# Substitutions in a minibinder against the ADP-ribosyltransferase EFV

The target was the TR mART core domain of the NAD(+)--arginine ADP-ribosyltransferase EFV from Enterococcus faecalis.

Target sequence: LDFFGQSDLQDDSDKWVAGLKPEQVNAMKDYTSDAFAKMNKILRNEKYNPREKPYLVNIIQNLDDAISKFKLKHDIITYRGVSANEYDAILNGNVFKEFKSTSINKKVAEDFLNFTSANKDGRVVKFLIPKGTQGAYIGTNSSMKKESEFLLNRNLKYTVEIVDNILEVTILG

Starting binder sequence: GGYFELEVNGNILTVKLVNLDPKIDKEKIEKFLEKNSDDPKDPVDVKIEKIGDDYFIIITSSEESIDIIRKLFIKALRHTDAAN

The two are predicted to dock like this:
Amino acid sequence: LDFFGQSDLQDDSDKWVAGLKPEQVNAMKDYTSDAFAKMNKILRNEKYNPREKPYLVNIIQNLDDAISKFKLKHDIITYRGVSANEYDAILNGNVFKEFKSTSINKKVAEDFLNFTSANKDGRVVKFLIPKGTQGAYIGTNSSMKKESEFLLNRNLKYTVEIVDNILEVTILG
Amino acid sequence: GGYFELEVNGNILTVKLVNLDPKIDKEKIEKFLEKNSDDPKDPVDVKIEKIGDDYFIIITSSEESIDIIRKLFIKALRHTDAAN
Repeated sequence: LDFFGQSDLQDDSDKWVAGLKPEQVNAMKDYTSDAFAKMNKILRNEKYNPREKPYLVNIIQNLDDAISKFKLKHDIITYRGVSANEYDAILNGNVFKEFKSTSINKKVAEDFLNFTSANKDGRVVKFLIPKGTQGAYIGTNSSMKKESEFLLNRNLKYTVEIVDNILEVTILG
Repeated sequence: GGYFELEVNGNILTVKLVNLDPKIDKEKIEKFLEKNSDDPKDPVDVKIEKIGDDYFIIITSSEESIDIIRKLFIKALRHTDAAN
């Protein structure tokens, strides 16, 4: 899997970025740096600063368009550490209104969760992502360099199943 | 739910823990930085302080190192939805 997995994703990510417009590259860079939380709060219909909305909506639209250009060629498995609140929201919902950052490396997701888990009940969630899903491998193109991030686009439908005490999320599109 | 807020002032990164029980200690932070940092670093000082009812992680280093550390925190917060 590694010989066609991560290295193939990075190659595809580099080609993807080369085909993006400057404003689309900038949106991906802004999301992976400072803008992700406020962008996703707007998408979840949570409180936001009205002065920032035009800026954030512009980034959201550009990022959506950018991710739509990525062509996922294979089914992949990714992971995300989530708080108890996010875990319950995933378990009881059927659509992600916001962008979702996930990692192709389970250990990375575990490390991030262990570091940021302010409450005891955080969990790592497994994502089953079919080929053709609207998502993009960010890789070394992130503002943060050396990310194993597979970024899911907004408004993706999903189903859930608990398998061996792991919440598995299957993305439907 | 609780979250983290970040503020940079030159060579100081302040991480405010909002509505969080501070399970994070200095050693855990130092291990996280060591494990997840790729570049040689200037010396890094880490303090955890309680001011009123709020907890703060105060990280002091060079401005360049602070930028790298800030970005590492942002990555972790994005992947766990722990930012405001």

No experiment stands behind the structures or binding outcomes described here; all are computed predictions.

(1) The first variant, A76Y, was predicted to be a far worse binder than the starting design, which remained the baseline. Ala76, on the binder's second helix, had rested against target Phe112. With tyrosine there, the binder could not be placed on the target with confidence, so there were no reliable new contacts to read. A methyl group can sit very close to an aromatic ring, and the likely explanation was that the much larger tyrosine had no room.

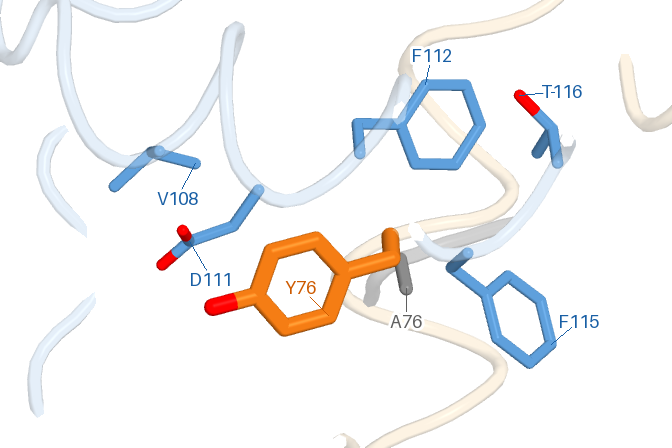
The A76Y substitution, with the old side chain in gray, the new one in orange, and target residues including Asp111, Phe112 and Phe115 in blue. Each close-up shows one of several predicted models, with close polar atoms joined by dashes; the description keeps to bonds found in a majority of the models.

(2) The binder bearing R78T fell far short of the baseline in the prediction. Arg78, also on the second helix, had lain against target Tyr31, Thr32 and Phe36, hydrogen bonded to the Thr32 backbone and formed salt bridges with Glu147 and Glu149, while its own backbone bonded to target Arg80. Threonine has neither the reach nor the charge to replace that side chain, which may explain why no dependable binding mode emerged.

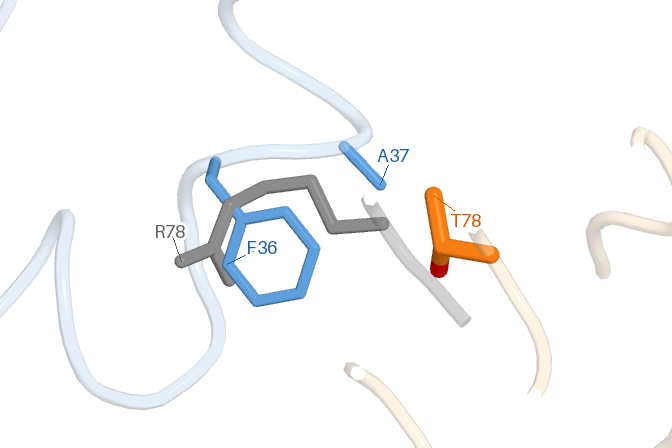
R78T, with the old binder laid onto the new pose beside target Phe36 and Ala37.

(3) The predicted affinity of the A83W variant came out slightly ahead, and it became the baseline. Ala83, in the binder's C-terminal loop, had touched target Phe36, whereas the tryptophan lay against target Phe115 and Thr116. Elsewhere, binder Phe4 moved from target Thr116 to Phe36, and binder Leu77 picked up target Phe115. The broad indole ring plausibly buried more surface, although some contacts were traded away in the process.

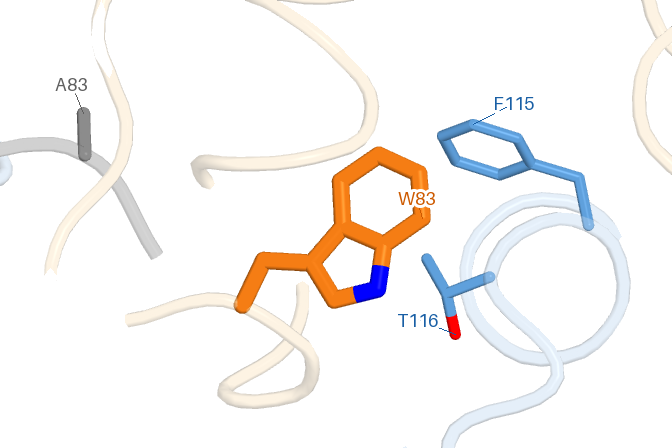
A83W, with the old binder superimposed on the new pose and target Phe115 and Thr116 drawn.

(4) L77V was modelled as a roughly neutral change and was not kept. On the binder's second helix, Leu77 had packed against target Phe115, and the shorter valine met target Phe36 instead. Binder Lys28 meanwhile gained contact with Phe115. One hydrophobic contact seemed to have been exchanged for another of similar worth.

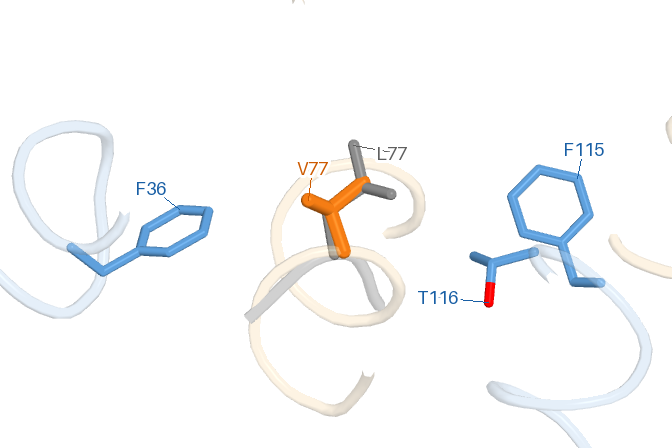
L77V with target Phe36, Phe115 and Thr116.

(5) The binder bearing I74Y was predicted to underperform the baseline. Ile74, on the second helix, had contacted target Ser33 and Met144. The tyrosine kept Ser33 and reached target Asp34 and Phe36, but left Met144, and binder Leu77 came away from target Phe115. A compact aliphatic group may have fitted this spot better than a long ring with a polar tip.

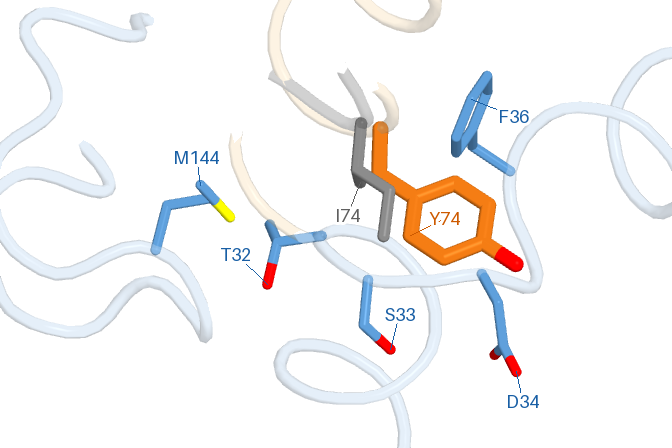
I74Y among target Ser33, Asp34, Phe36 and Met144.

(6) In computed affinity, the D81G variant came out behind the baseline. Asp81, in the binder's C-terminal loop, had hydrogen bonded to the side chain of target Ser83 and to the backbone of target Ser83 and Glu86. Glycine only grazed target Arg80 and Glu86. Removing the carboxylate relieved a close approach to the negative charge of Glu86, but the hydrogen bonds were apparently worth more, and glycine may also have loosened the loop.

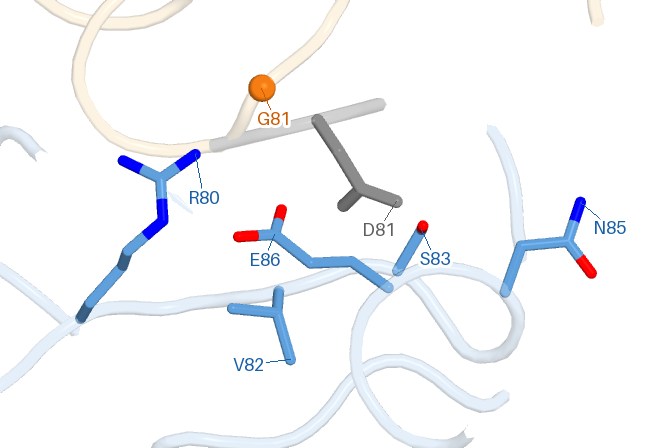
D81G with target Arg80, Ser83, Asn85 and Glu86.

(7) R78W gave a far worse predicted binder, and the baseline kept its arginine. The complex could not be modelled with confidence, so the position of the tryptophan was uncertain. An indole offers plenty of surface, but it cannot reproduce the salt bridges of Arg78 to target Glu147 and Glu149. In this sequence, it seemed, nothing made up for their loss.

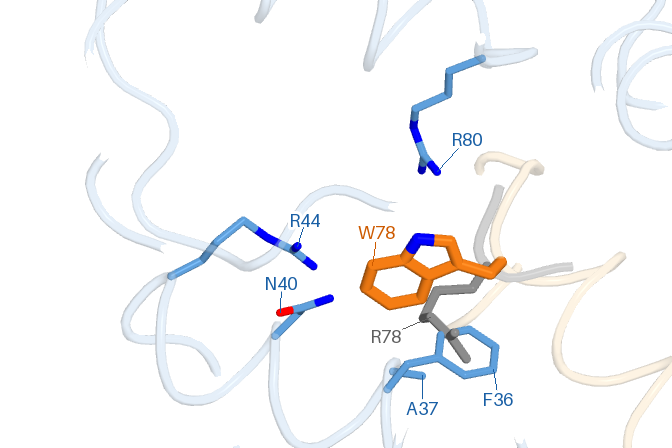
R78W, with the old binder laid onto the new pose near target Phe36, Ala37, Asn40, Arg44 and Arg80.

(8) The binder bearing K75F did worse than the baseline in the prediction. Lys75, on the second helix, had packed against target Phe112, Met144 and Glu147, and phenylalanine touched the same residues, so the immediate partners did not explain the result. Binder Ile74 did lose target Met144, and replacing a flexible, positive side chain with a rigid ring beside a glutamate may have been unfavorable.

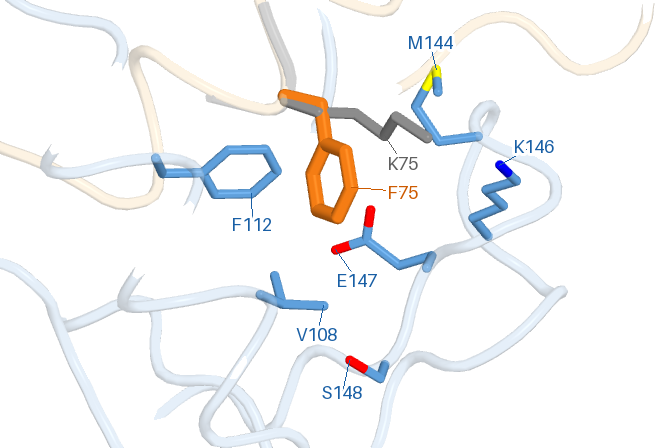
K75F with target residues including Phe112, Met144 and Glu147.

(9) Set against the baseline, the I74S variant came out behind in predicted affinity. Where binder Ile74 had packed against target Ser33 and Met144, the serine hydrogen bonded to the Ser33 backbone and still touched Met144. Binder Phe32 and Leu77, however, lost target Phe112 and Phe115, respectively. Taken with the tyrosine result, this suggested that position 74 preferred a medium-sized hydrophobic side chain.

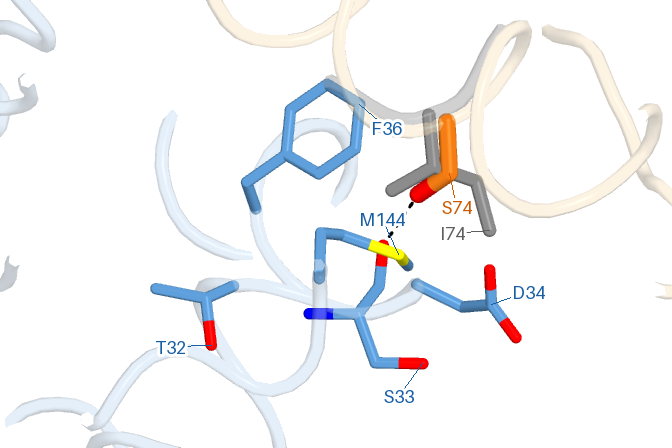
I74S beside target Ser33, Asp34, Phe36 and Met144.

(10) W83F was predicted to weaken binding, and the tryptophan stayed. Phenylalanine at this loop position met the same target residues, Phe115 and Thr116. Nearby, binder Asp81 lost its hydrogen bonds to target Ser83, and binder Leu77 lost target Phe115. The smaller ring may have supported the surrounding loop less well, even though its own partners were unchanged.

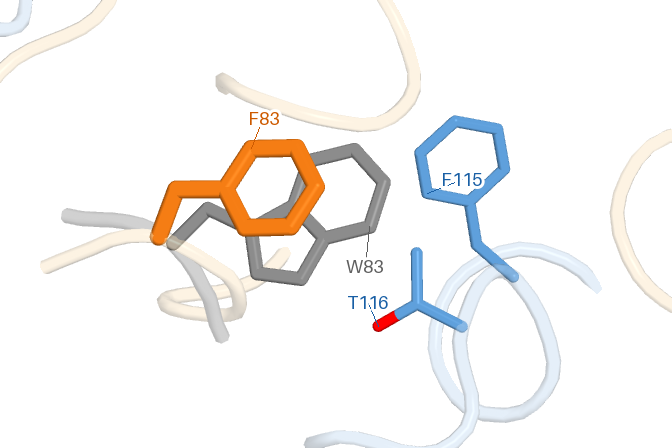
W83F against target Phe115 and Thr116.

(11) The binder bearing D25E outperformed the baseline in the prediction, and the substitution was carried forward with A83W. Asp25, on the first helix, had only just reached target Ser117. Glutamate, longer by one methylene, hydrogen bonded to target Thr116 and to both the side chain and backbone of Ser117. Since the charge was unchanged, reach was the likely reason for the gain. Binder Phe4 also shifted from target Phe36 to Phe115 and Thr116, and binder Leu20 met target Ala118.

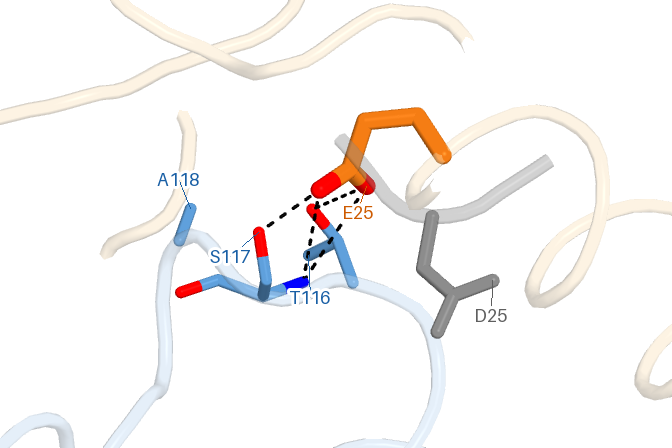
D25E with target Thr116, Ser117 and Ala118.

(12) The modelled affinity of the N84E variant probably fell behind the new baseline, and it was not kept. Asn84, the binder's last residue, had brushed target Lys41. The glutamate formed a salt bridge with target Arg44 but also came close to target Glu46. That repulsion may have offset the ion pair, which would in any case tend to contribute little at a mobile chain end.

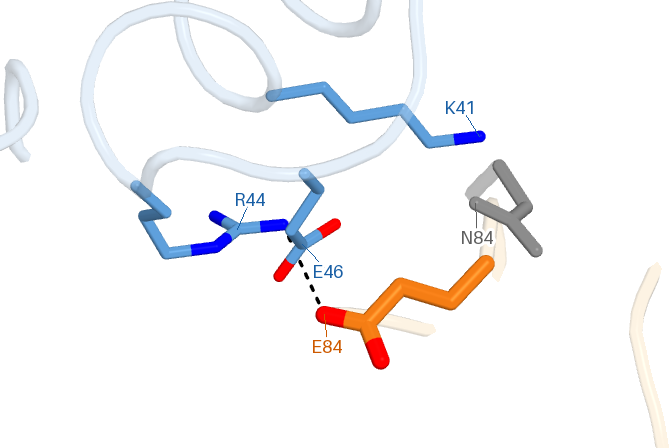
N84E near target Lys41, Arg44 and Glu46.

(13) W83K was predicted to make a worse binder. In the baseline containing Glu25, binder Trp83 had moved to a different patch, formed by target Phe36, Ala37, Lys41 and Arg44. Lysine found no persistent partner on the target. It presumably gave up the packing of the ring while bringing a positive charge toward an already basic surface.

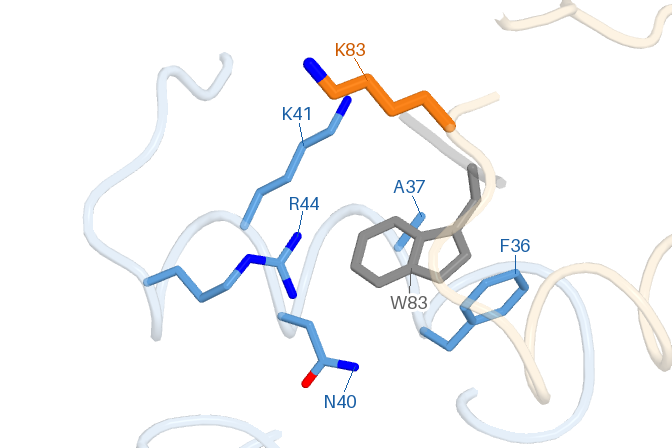
W83K with target Phe36, Ala37, Asn40, Lys41 and Arg44.

(14) The binder bearing L20I was predicted to perform like the baseline, which stayed as it was. Leu20, in a binder loop, had rested on target Ala118, while isoleucine made only glancing contact with target Thr116, Ser117 and Ala118. Loosening this contact had little effect, suggesting that it carried little of the interface.

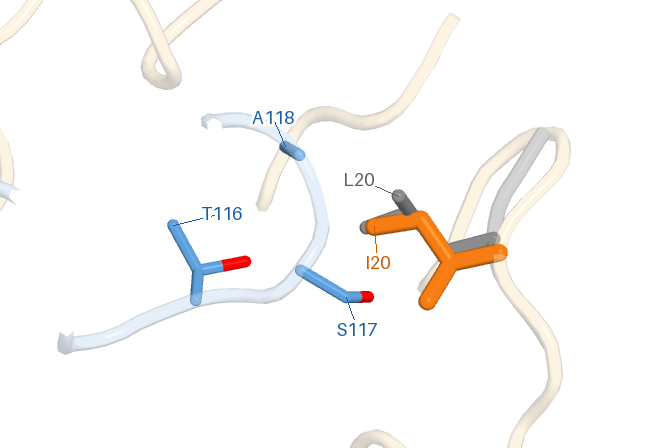
L20I beside target Thr116, Ser117 and Ala118.

(15) The predicted affinity of the R78W variant, this time made with Glu25 present, came out far ahead, and it became the baseline. The binder shifted on the target. Residue 78 left the arginine's site at target Thr32, Glu147 and Glu149, and the indole lay against target Phe36, Ala37, Asn40, Lys41 and Arg44, where an aromatic neighbor and long basic side chains would suit it. Binder Lys75 took over the vacated site, bonding to the Thr32 backbone and pairing with both glutamates. Binder Asn36 and Ser37 added hydrogen bonds to target Asp111 and Lys146, respectively. Only D25E distinguished this sequence from variant 7, so the benefit of the tryptophan depended on that substitution. Perhaps the hold of Glu25 on target Thr116 and Ser117 steadied the binder enough for the second helix to settle differently.

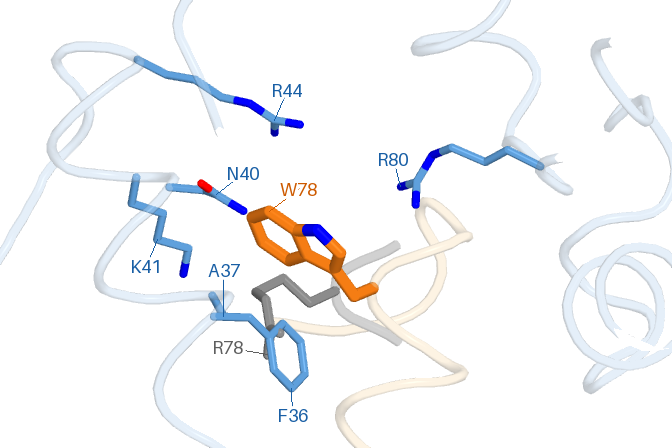
R78W, with the old binder superimposed on the new pose among target Phe36, Ala37, Asn40, Lys41 and Arg44.

(16) K75L yielded a worse binder in the prediction. Leucine preserved the packing of binder Lys75 against target Phe36, Met144 and Glu147 and added target Phe112. It could not, however, keep the hydrogen bond to the target Thr32 backbone or the salt bridges to Glu147 and Glu149. As with phenylalanine earlier, a hydrophobic side chain appeared to be a poor replacement for a positive one beside this acidic site.

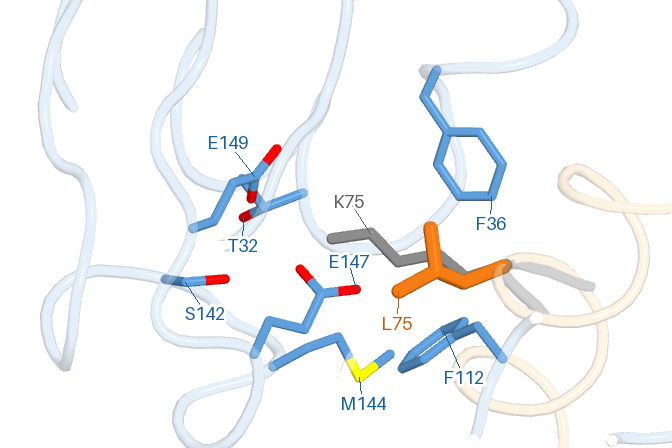
K75L with target Thr32, Phe36, Phe112, Met144, Glu147 and Glu149.

(17) The binder bearing A76F was predicted to underperform the baseline by a wide margin. Binder Ala76 now sat against both target Phe112 and Phe115, and with phenylalanine in its place no trustworthy pose was found. Large rings had thus fared badly here both before and after the shift, consistent with a helix lying too close to the target to accommodate them.

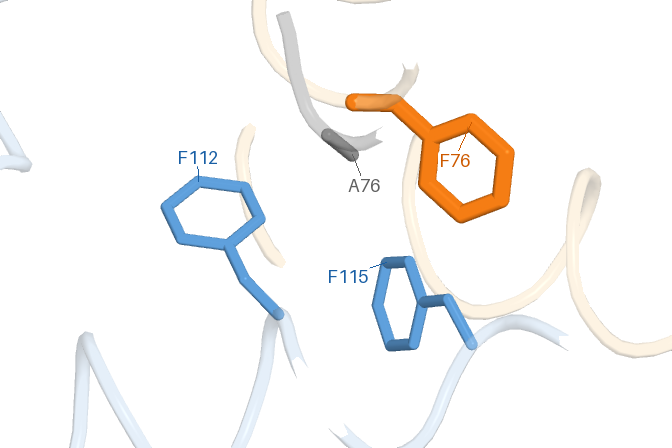
A76F next to target Phe112 and Phe115.

(18) The computed affinity of the I29L variant came out about even with the baseline, and isoleucine was retained. Ile29, on the binder's first helix, had only skimmed target Phe115, and leucine packed against it more fully. Binder Phe4 and Lys28 lost their contacts with that same residue, so the packing seemed to have been redistributed with no net gain.

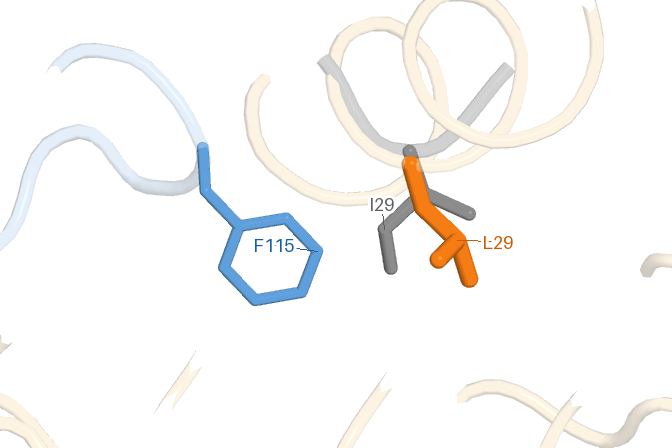
I29L with target Phe115.

The best design overall was variant 15, which carried D25E, R78W and A83W. It had a confidently modelled interface and was predicted to bind far better than the starting design.

Final binder sequence: GGYFELEVNGNILTVKLVNLDPKIEKEKIEKFLEKNSDDPKDPVDVKIEKIGDDYFIIITSSEESIDIIRKLFIKALWHTDAWN

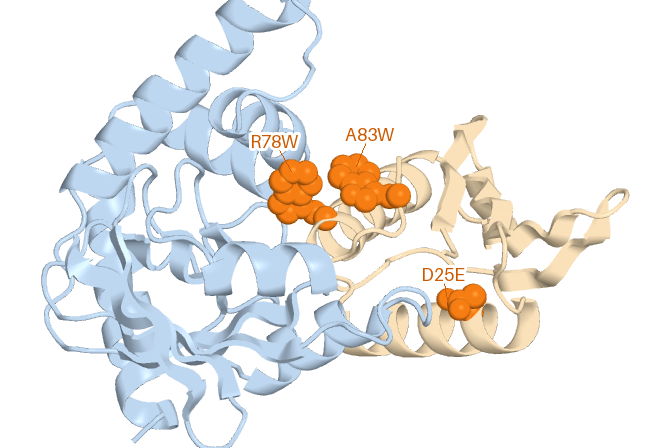
The whole final complex, with the target in pale blue, the binder in pale orange, and the substituted side chains Glu25, Trp78 and Trp83 as orange spheres.

Taken together, the predictions favored a binder that covered target Phe112 and Phe115 with a close-fitting hydrophobic surface, here including binder Phe4, Phe32, Phe73, Leu77 and a small Ala76. They also favored a long, positive side chain at target Glu147 and Glu149, supplied first by binder Arg78 and finally by Lys75. Tryptophan at binder position 78 suited the target helix running from Phe36 to Arg44, but only once a glutamate at binder position 25 reached target Thr116 and Ser117. Around these anchors, the preferred binder residues were an aliphatic Ile74, a hydrogen-bonding Asp81 near target Ser83, and a broad aromatic Trp83, while conservative substitutions at positions 20, 29 and 77 made little difference. The predictions argued against large rings at 76, hydrophobic replacements at 75, tyrosine or serine at 74, glycine at 81, phenylalanine or lysine at 83 and probably glutamate at 84, and against removing Arg78 unless another positive side chain could take its place.